Target, an XdhC/CoxI family protein from Alphaproteobacteria: MNYDELNPIHVANGWRESGIECALATVINTWGSSPRPVGSQMVINVNGNFSGSVSGGCIETSVVSEALEVIKFKKSKMLEYNVTNKSAWDVGLTCGGRVNVYLEPIE

Starting design, a 68-residue minibinder: DFEELIEEIREFLKEAKKGGIDLEAFQAVQTLAIKELSEAAKNEEELEQVLAVIAEFHKLLFRMEKNQ

The predicted pose of the binder on its target:
């Protein structure tokens, strides 16, 4: 498990060189108990594989699902997750607070 | 003030395009810029400017990583 600050960007460049479409998710704002700081990145490809993290496991499945639409339609999208303890358990998230994630297609 | 901040960051991006900054330093500035701009933006127009700057950061970031 090589932890590298460039892993998501490096991984995405590898996908791009192979002709695999992908998207980049970036944490833009956080409020409350967010496990990942502003600027955290996650890359997602058209096959549903991903590298990096925007929430340490709380919202990544939802982000992957949204990323497939972003790739398909080639349109950036701002995501907002408002999490309570009850909502987190209902959707499998384990954190509270609010986070804005900006998804953009990678050319 | 937002206008001052966004102009400073755009100048940084112009200088970074010339090279000479390593990837880790560039990402550190990107992280700070995202935080400061997002906190400073007060309306949808300013937020759109923030997102445009973030996209410029990302374009250069992918290029810098590829060249490393």
């Amino acid at each position: 498990m090589n932890y590298d600050e460039l892993n998501p960007i490096h991984v995405a460049n590898g996908w791009r060189e192979s002709g695999i479409e992908c998207a980049l998710a970036t944490v833009i704002n956080t409020w409350g108990s967010s496990p990942r700081p502003v600027g955290s990145q996650m890359v997602i490809n058209v096959n549903g594989n991903f590298s990096g993290s925007v929430s340490g496991g709380c919202i990544e499945t939802s982000v992957v699902s949204e990323a497939l639409e972003v790739i398909k339609f080639k349109k950036s999208k701002m995501l907002e997750y408002n999490v309570t303890n009850k909502s987190a358990w209902d959707v499998g998230l384990t954190c509270g607070g609010r986070v804005n994630v900006y998804l953009e297609p990678i050319e | 003030d937002f206008e001052e901040l966004i102009e400073e960051i755009r100048e940084f991006l112009k200088e970074a395009k010339k090279g000479g900054i390593d990837l880790e330093a560039f990402q550190a500035v990107q992280t700070l810029a995202i935080k400061e701009l997002s906190e400073a933006a007060k309306n949808e127009e300013e937020l759109e400017q923030v997102l445009a700057v973030i996209a410029e950061f990302h374009k250069l970031l992918f290029r810098m990583e590829k060249n490393q």

Every structure and binding outcome here was computed rather than measured.

## Variant 1: L51F

Binder Leu51, on helix 3, rested against target Met78 and Tyr102. The predicted effect of L51F was unfavorable for binding, so the starting design remained the template, the best design so far and the base for the next edit. Phe51 kept both partners, but binder His58 lost target Thr26, perhaps because the larger ring shifted the helix.

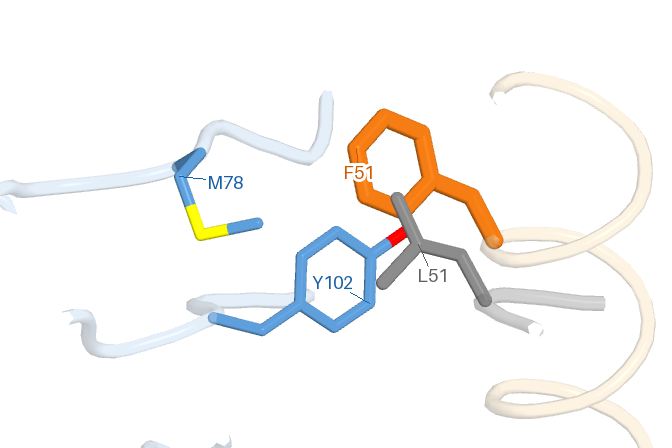
L51F beside target Met78 and Tyr102, with the old side chain gray, the new one orange and target residues blue. Throughout, dashed lines are the polar contacts of just the one model drawn; a bond that most other predictions lack is treated as absent in the text.

## Variant 2: H58E/L61R

On binder helix 3, His58 touched target Leu24 and Thr26 and hydrogen-bonded to Glu104, while Leu61 met target Ile9. For H58E/L61R, binding was expected to be far weaker than the template's. No reliable bound arrangement emerged. An acid facing Glu104 or a charge against nonpolar Ile9 could have been responsible, but the edits were not separated.

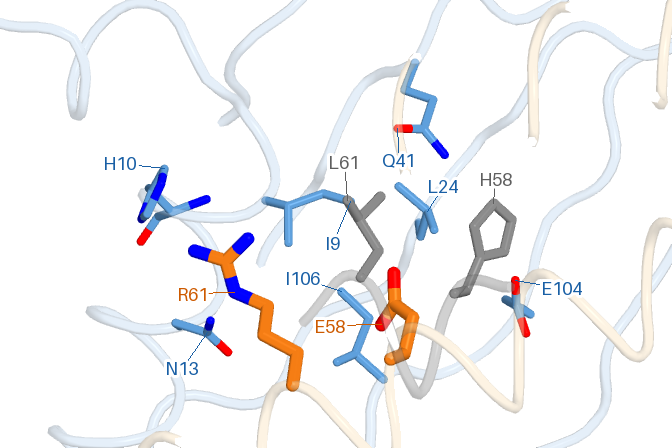
H58E/L61R with target Ile9, Leu24, Gln41 and Glu104.

## Variant 3: E65M

Binder Glu65, late in helix 3, lay against target Ile9 and His10 and hydrogen-bonded to His10 and Asn13. E65M was modelled as a large regression from the template. Met65 touched all three residues without those bonds, and binder Ile34 traded target Ile28 and Val38 for Thr26. Nonpolar contact apparently could not replace the carboxylate's hydrogen bonds.

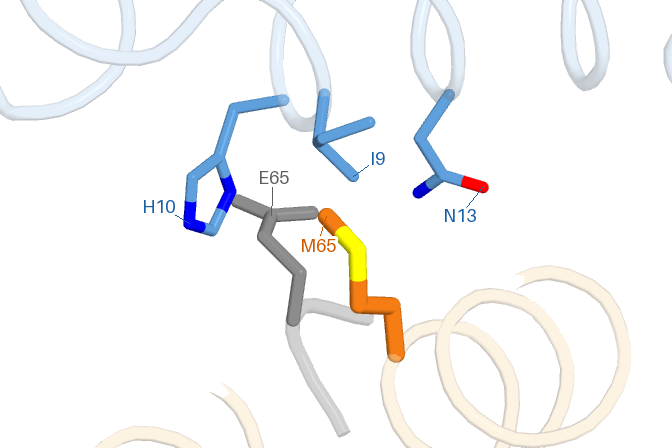
E65M with target Ile9, His10 and Asn13.

## Variant 4: L47M

Binder Leu47, on helix 3, had no consistent contact with the target. Predicted affinity improved with L47M, and this variant became the template. Met47 had no consistent partner either, so the contacts did not explain the gain.

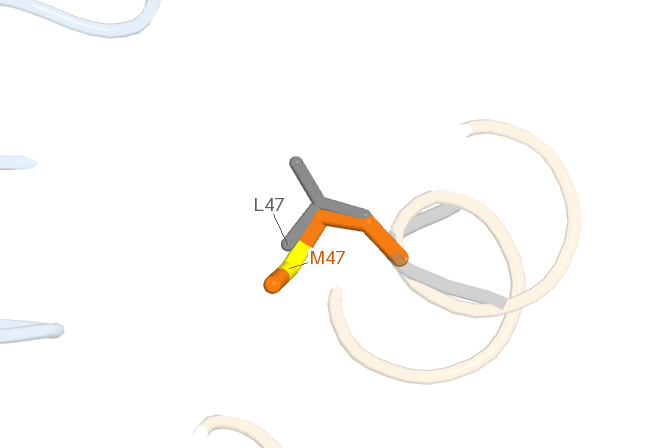
L47M, with no target residue near enough to be drawn.

## Variant 5: E65V

This edit put a short, branched side chain in place of binder Glu65, the hydrogen-bond partner of target His10 and Asn13. The change decreased computed affinity. Val65 touched target Ile9, His10 and Asn13 but bonded to none, and binder Phe62 lost both its backbone bond to Asn13 and its contact with target Leu24. A new bond from binder Gln27 to target Asn7 seemingly did not compensate.

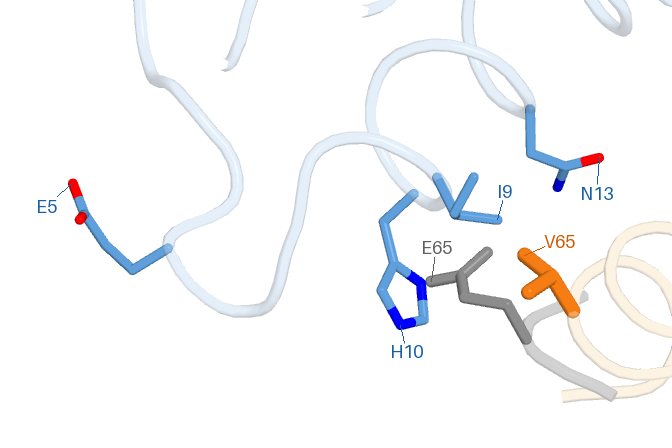
E65V with target Glu5, Ile9, His10 and Asn13.

## Variant 6: K66R

Binder Lys66, near the end of helix 3, only grazed target Asn13. The predicted effect of K66R was neutral, and the edit was not kept. Arg66 sat near the like charge of target Arg16, but exchanging one positive residue for another at the rim probably mattered little.

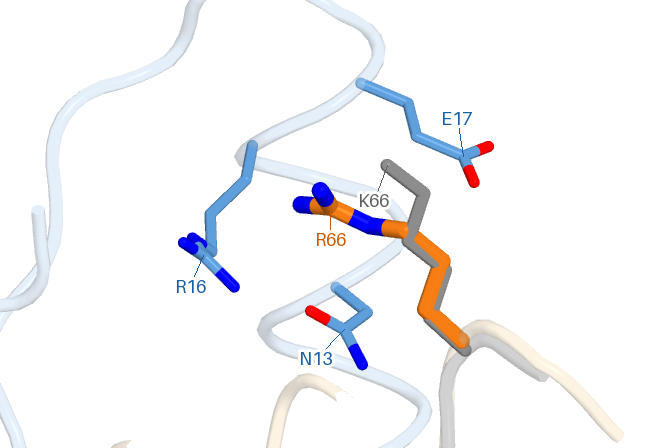
K66R with target Asn13, Arg16 and Glu17.

## Variant 7: F62L/E65V

Binder Phe62, on helix 3, nestled among target Ile9, Ala12, Arg16, Leu24 and Ile106, its backbone bonded to Asn13. Binder Glu65 bonded to target His10 and Asn13. For F62L/E65V, binding was expected to be weaker than the template's. Leu62 retained only Ile9 and Ile106, and both positions lost their hydrogen bonds. E65V alone had already been unfavorable, so leucine's share was unclear.

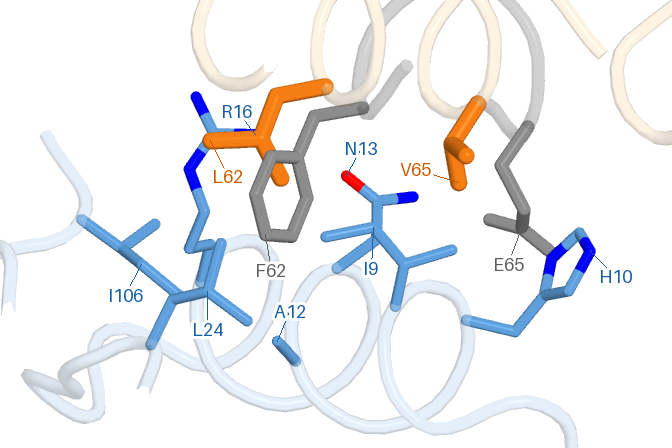
F62L/E65V with target Ile9, His10, Asn13, Leu24 and Ile106.

## Variant 8: L51N

A small amide replaced binder Leu51, which had covered target Met78 and Tyr102. L51N was modelled as a large step back from the template. Asn51 touched and hydrogen-bonded to Tyr102 but left Met78, and contacts with target Leu24, Thr26 and Val38 were lost elsewhere, although others formed. One polar bond was probably a poor exchange for burying this hydrophobic patch.

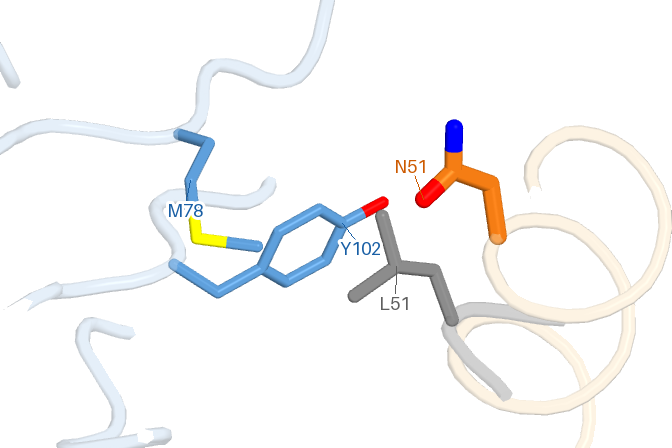
L51N with target Met78 and Tyr102.

## Variant 9: L51M

Here binder Leu51, against target Met78 and Tyr102, became a flexible, unbranched hydrophobe. Predicted affinity declined from the template's. Met51 kept the same partners, so the contacts offered no explanation; leucine's branched shape may simply have fitted more snugly.

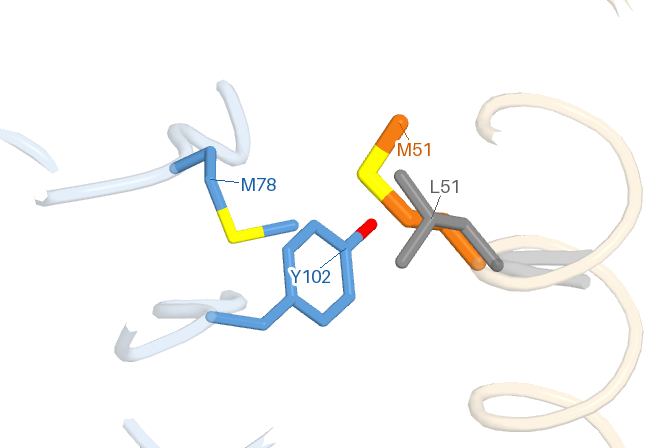
L51M with target Met78 and Tyr102.

## Variant 10: Q27E/F62L

Binder Gln27, on helix 2, brushed target Asn7, Ile9 and Gln41, while binder Phe62 contacted target Ile9, Ala12, Arg16, Leu24 and Ile106. Together the changes left computed affinity about the same, and the template stood. Glu27 hydrogen-bonded to Asn7. Leu62 lost Ala12 and Leu24 but kept the backbone bond to target Asn13. A gain may have offset a loss, though neither edit was tried alone.

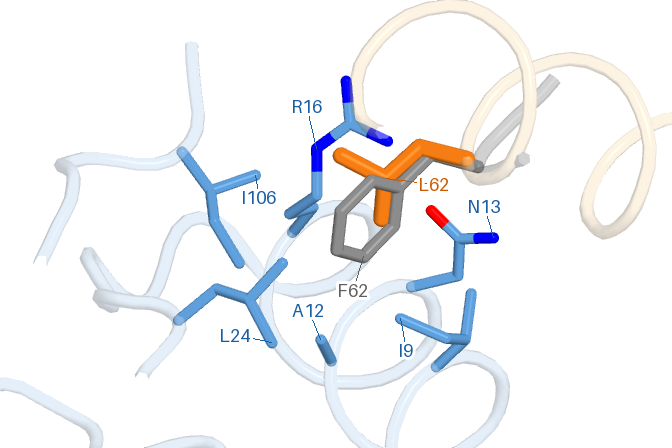
F62L with target Ile9, Ala12, Asn13, Arg16, Leu24 and Ile106.

## Variant 11: S38L

Binder Ser38, on helix 2, hydrogen-bonded to target Asn29 and the backbone of target Ile28. The predicted effect of S38L was strongly unfavorable. Leu38 leaned on Ile28 with neither bond, and binder Ile34, His58 and Phe62 each lost contact with a partner. A small hydroxyl probably suited this strand because it could approach closely and satisfy a backbone polar group.

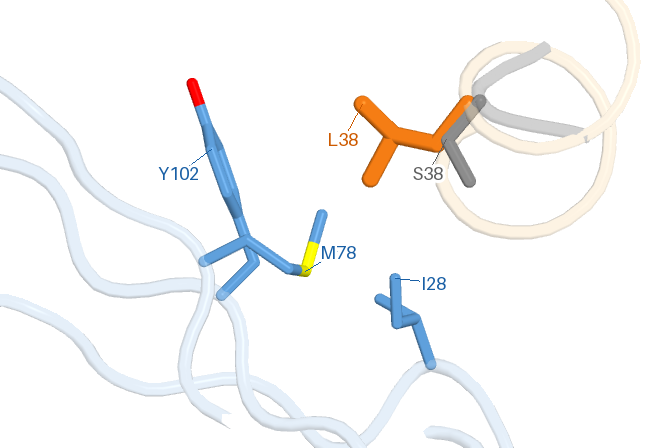
S38L with target Ile28, Met78 and Tyr102, the old binder overlaid on the new pose.

## Variant 12: F62W/E65N

Binder Phe62 occupied the patch around target Ile9, Leu24 and Ile106, and binder Glu65 bonded to target His10 and Asn13. For F62W/E65N, binding was expected to be far weaker than the template's. Trp62 kept the ring's partners but lost the backbone bond to Asn13, and Asn65 merely touched Asn13. The shorter amide may have lacked reach, or the larger ring may have displaced the helix.

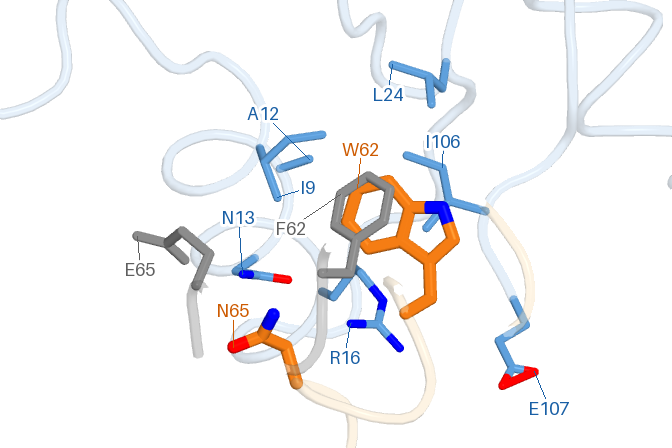
F62W/E65N with target Ile9, Asn13, Arg16, Leu24 and Ile106.

## Variant 13: I54R

Binder Ile54, on helix 3, made only glancing contact with target Ile28 and Glu104. I54R was modelled as a large regression from the template. The variant could not be placed on the target with confidence. Despite the nearby acid, arginine may have lacked room or disturbed the binder's own helix packing.

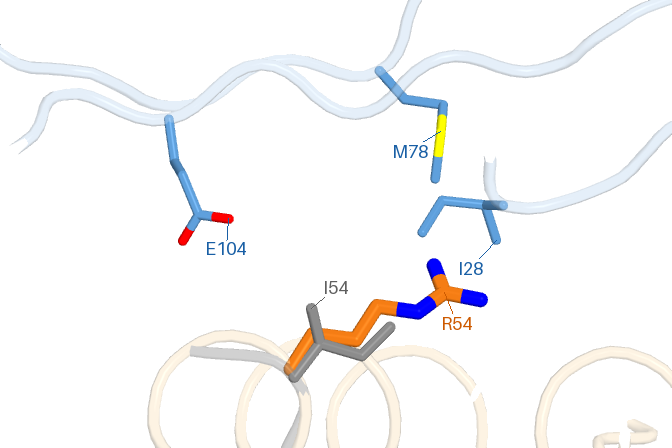
I54R overlaid on the earlier design's pose, with target Ile28, Met78 and Glu104.

## Variant 14: I34V

Binder Ile34, on helix 2, sat against target Ile28 and Val38. Predicted affinity for I34V showed no real departure from the template's, and the edit was not kept. Val34 only skimmed that surface, but binder Leu51 reached target Ile28 and binder His58 bonded to target Gln41, possibly making up the difference.

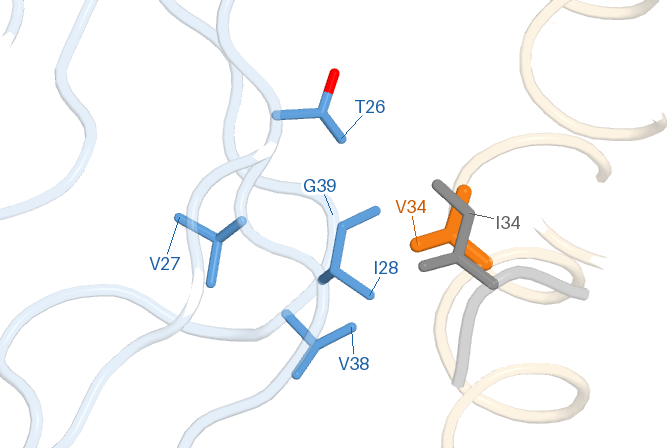
I34V with target Val27, Ile28, Val38 and Gly39.

## Variant 15: A55E

Binder Ala55, on helix 3, scarcely reached target Glu104. The A55E change increased computed affinity and joined L47M in the template. Glu55 lay against target Tyr102 and hydrogen-bonded to it and to target Ser76. Reaching these hydroxyl-bearing residues apparently outweighed repulsion from nearby Glu104.

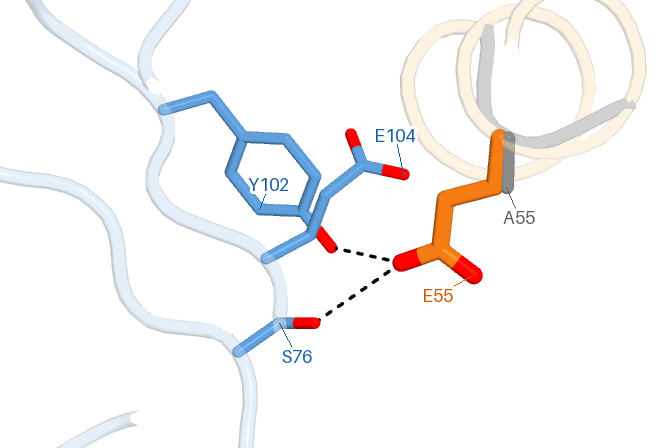
A55E with target Ser76, Tyr102 and Glu104.

## Variant 16: T31N/H58N

Binder Thr31, on helix 2, grazed target Val38, while binder His58 touched target Leu24, Thr26 and Glu104 and bonded to Gln41 and Glu104. The predicted effect of T31N/H58N was favorable, and both edits entered the template. Asn31 lightly touched target Val38 and Gly39, and Asn58 kept both bonds while giving up Thr26. The compact amide may have made those bonds more comfortably, but the contacts showed no clear gain and neither edit could be credited alone.

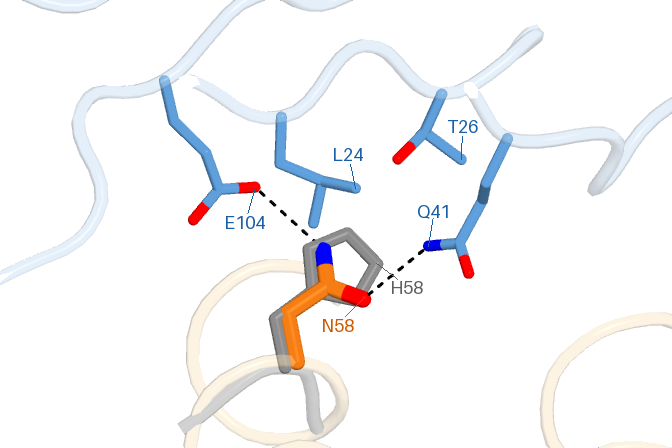
H58N with target Leu24, Thr26, Gln41 and Glu104.

## Variant 17: F62Y

This edit added a hydroxyl to binder Phe62, then in contact with target Ile9, Ala12, Leu24 and Ile106. For F62Y, binding was expected to be weaker than the template's. Tyr62 kept the backbone bond to target Asn13 but lost Ala12 and Leu24, suggesting that a polar tip sat poorly in this nonpolar patch.

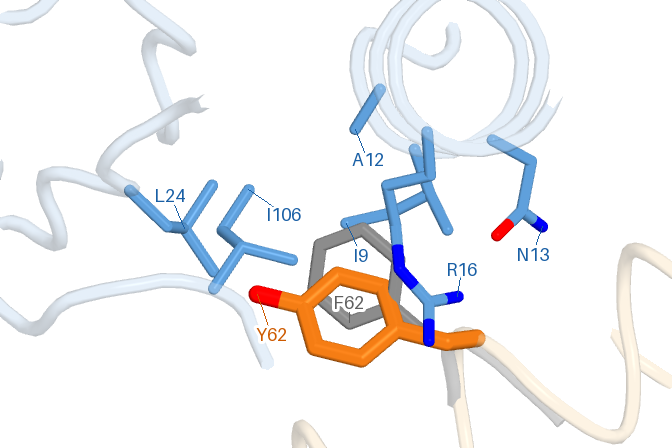
F62Y with target Ile9, Ala12, Asn13, Leu24 and Ile106.

## Variant 18: E65V

In the updated template, binder Glu65 still touched target Ile9 and bonded to His10 and Asn13. E65V was again modelled as a regression. Val65 touched all three without bonding, and binder Phe62 lost target Leu24 and its backbone bond to Asn13. Binder Leu23 gained contact with target His10, but the missing hydrogen bonds probably counted for more.

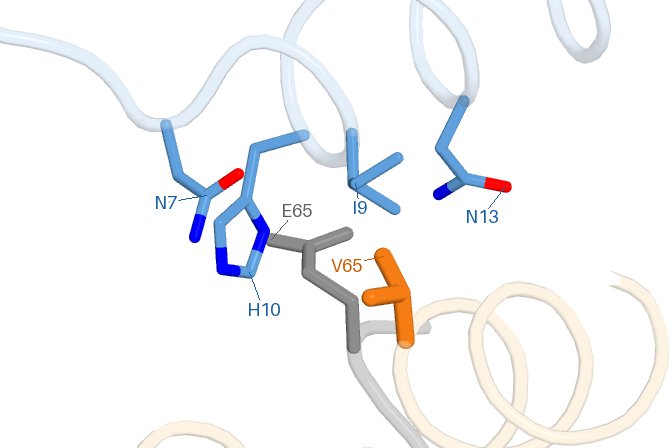
E65V with target Asn7, Ile9, His10 and Asn13.

## Final design

The best design carried T31N/L47M/A55E/H58N and was predicted to bind far better than the start, with a confidently modelled interface.

Final sequence: DFEELIEEIREFLKEAKKGGIDLEAFQAVQNLAIKELSEAAKNEEEMEQVLAVIEEFNKLLFRMEKNQ

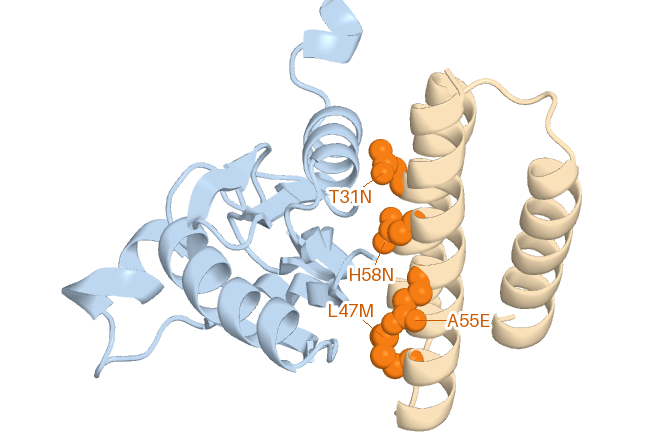
The final complex, with the target pale blue, the binder pale orange and side chains that differ from the start as orange spheres.

## What the predictions favored

Binder helix 3 carried most of the interface. The predictions favored closely fitting hydrophobes there: Leu51 against target Met78 and Tyr102, and Phe62 among target Ile9, Ala12, Leu24 and Ile106. Binder Leu61 also covered Ile9, though it was never edited alone.

Between and beyond these, they favored hydrogen-bonding side chains: Glu55 toward target Tyr102, Asn58 (introduced alongside Asn31) toward target Gln41 and Glu104, and Glu65 toward target His10 and Asn13. On binder helix 2, small, polar Ser38 suited the target backbone at Ile28, while position 34 accepted isoleucine or valine. Binder Met47 was favored without an evident contact.

Among single binder edits, the predictions argued against phenylalanine, methionine or asparagine at 51, leucine at 38, arginine at 54, tyrosine at 62 and nonpolar replacements at 65. H58E/L61R and F62W/E65N were strongly disfavored as pairs.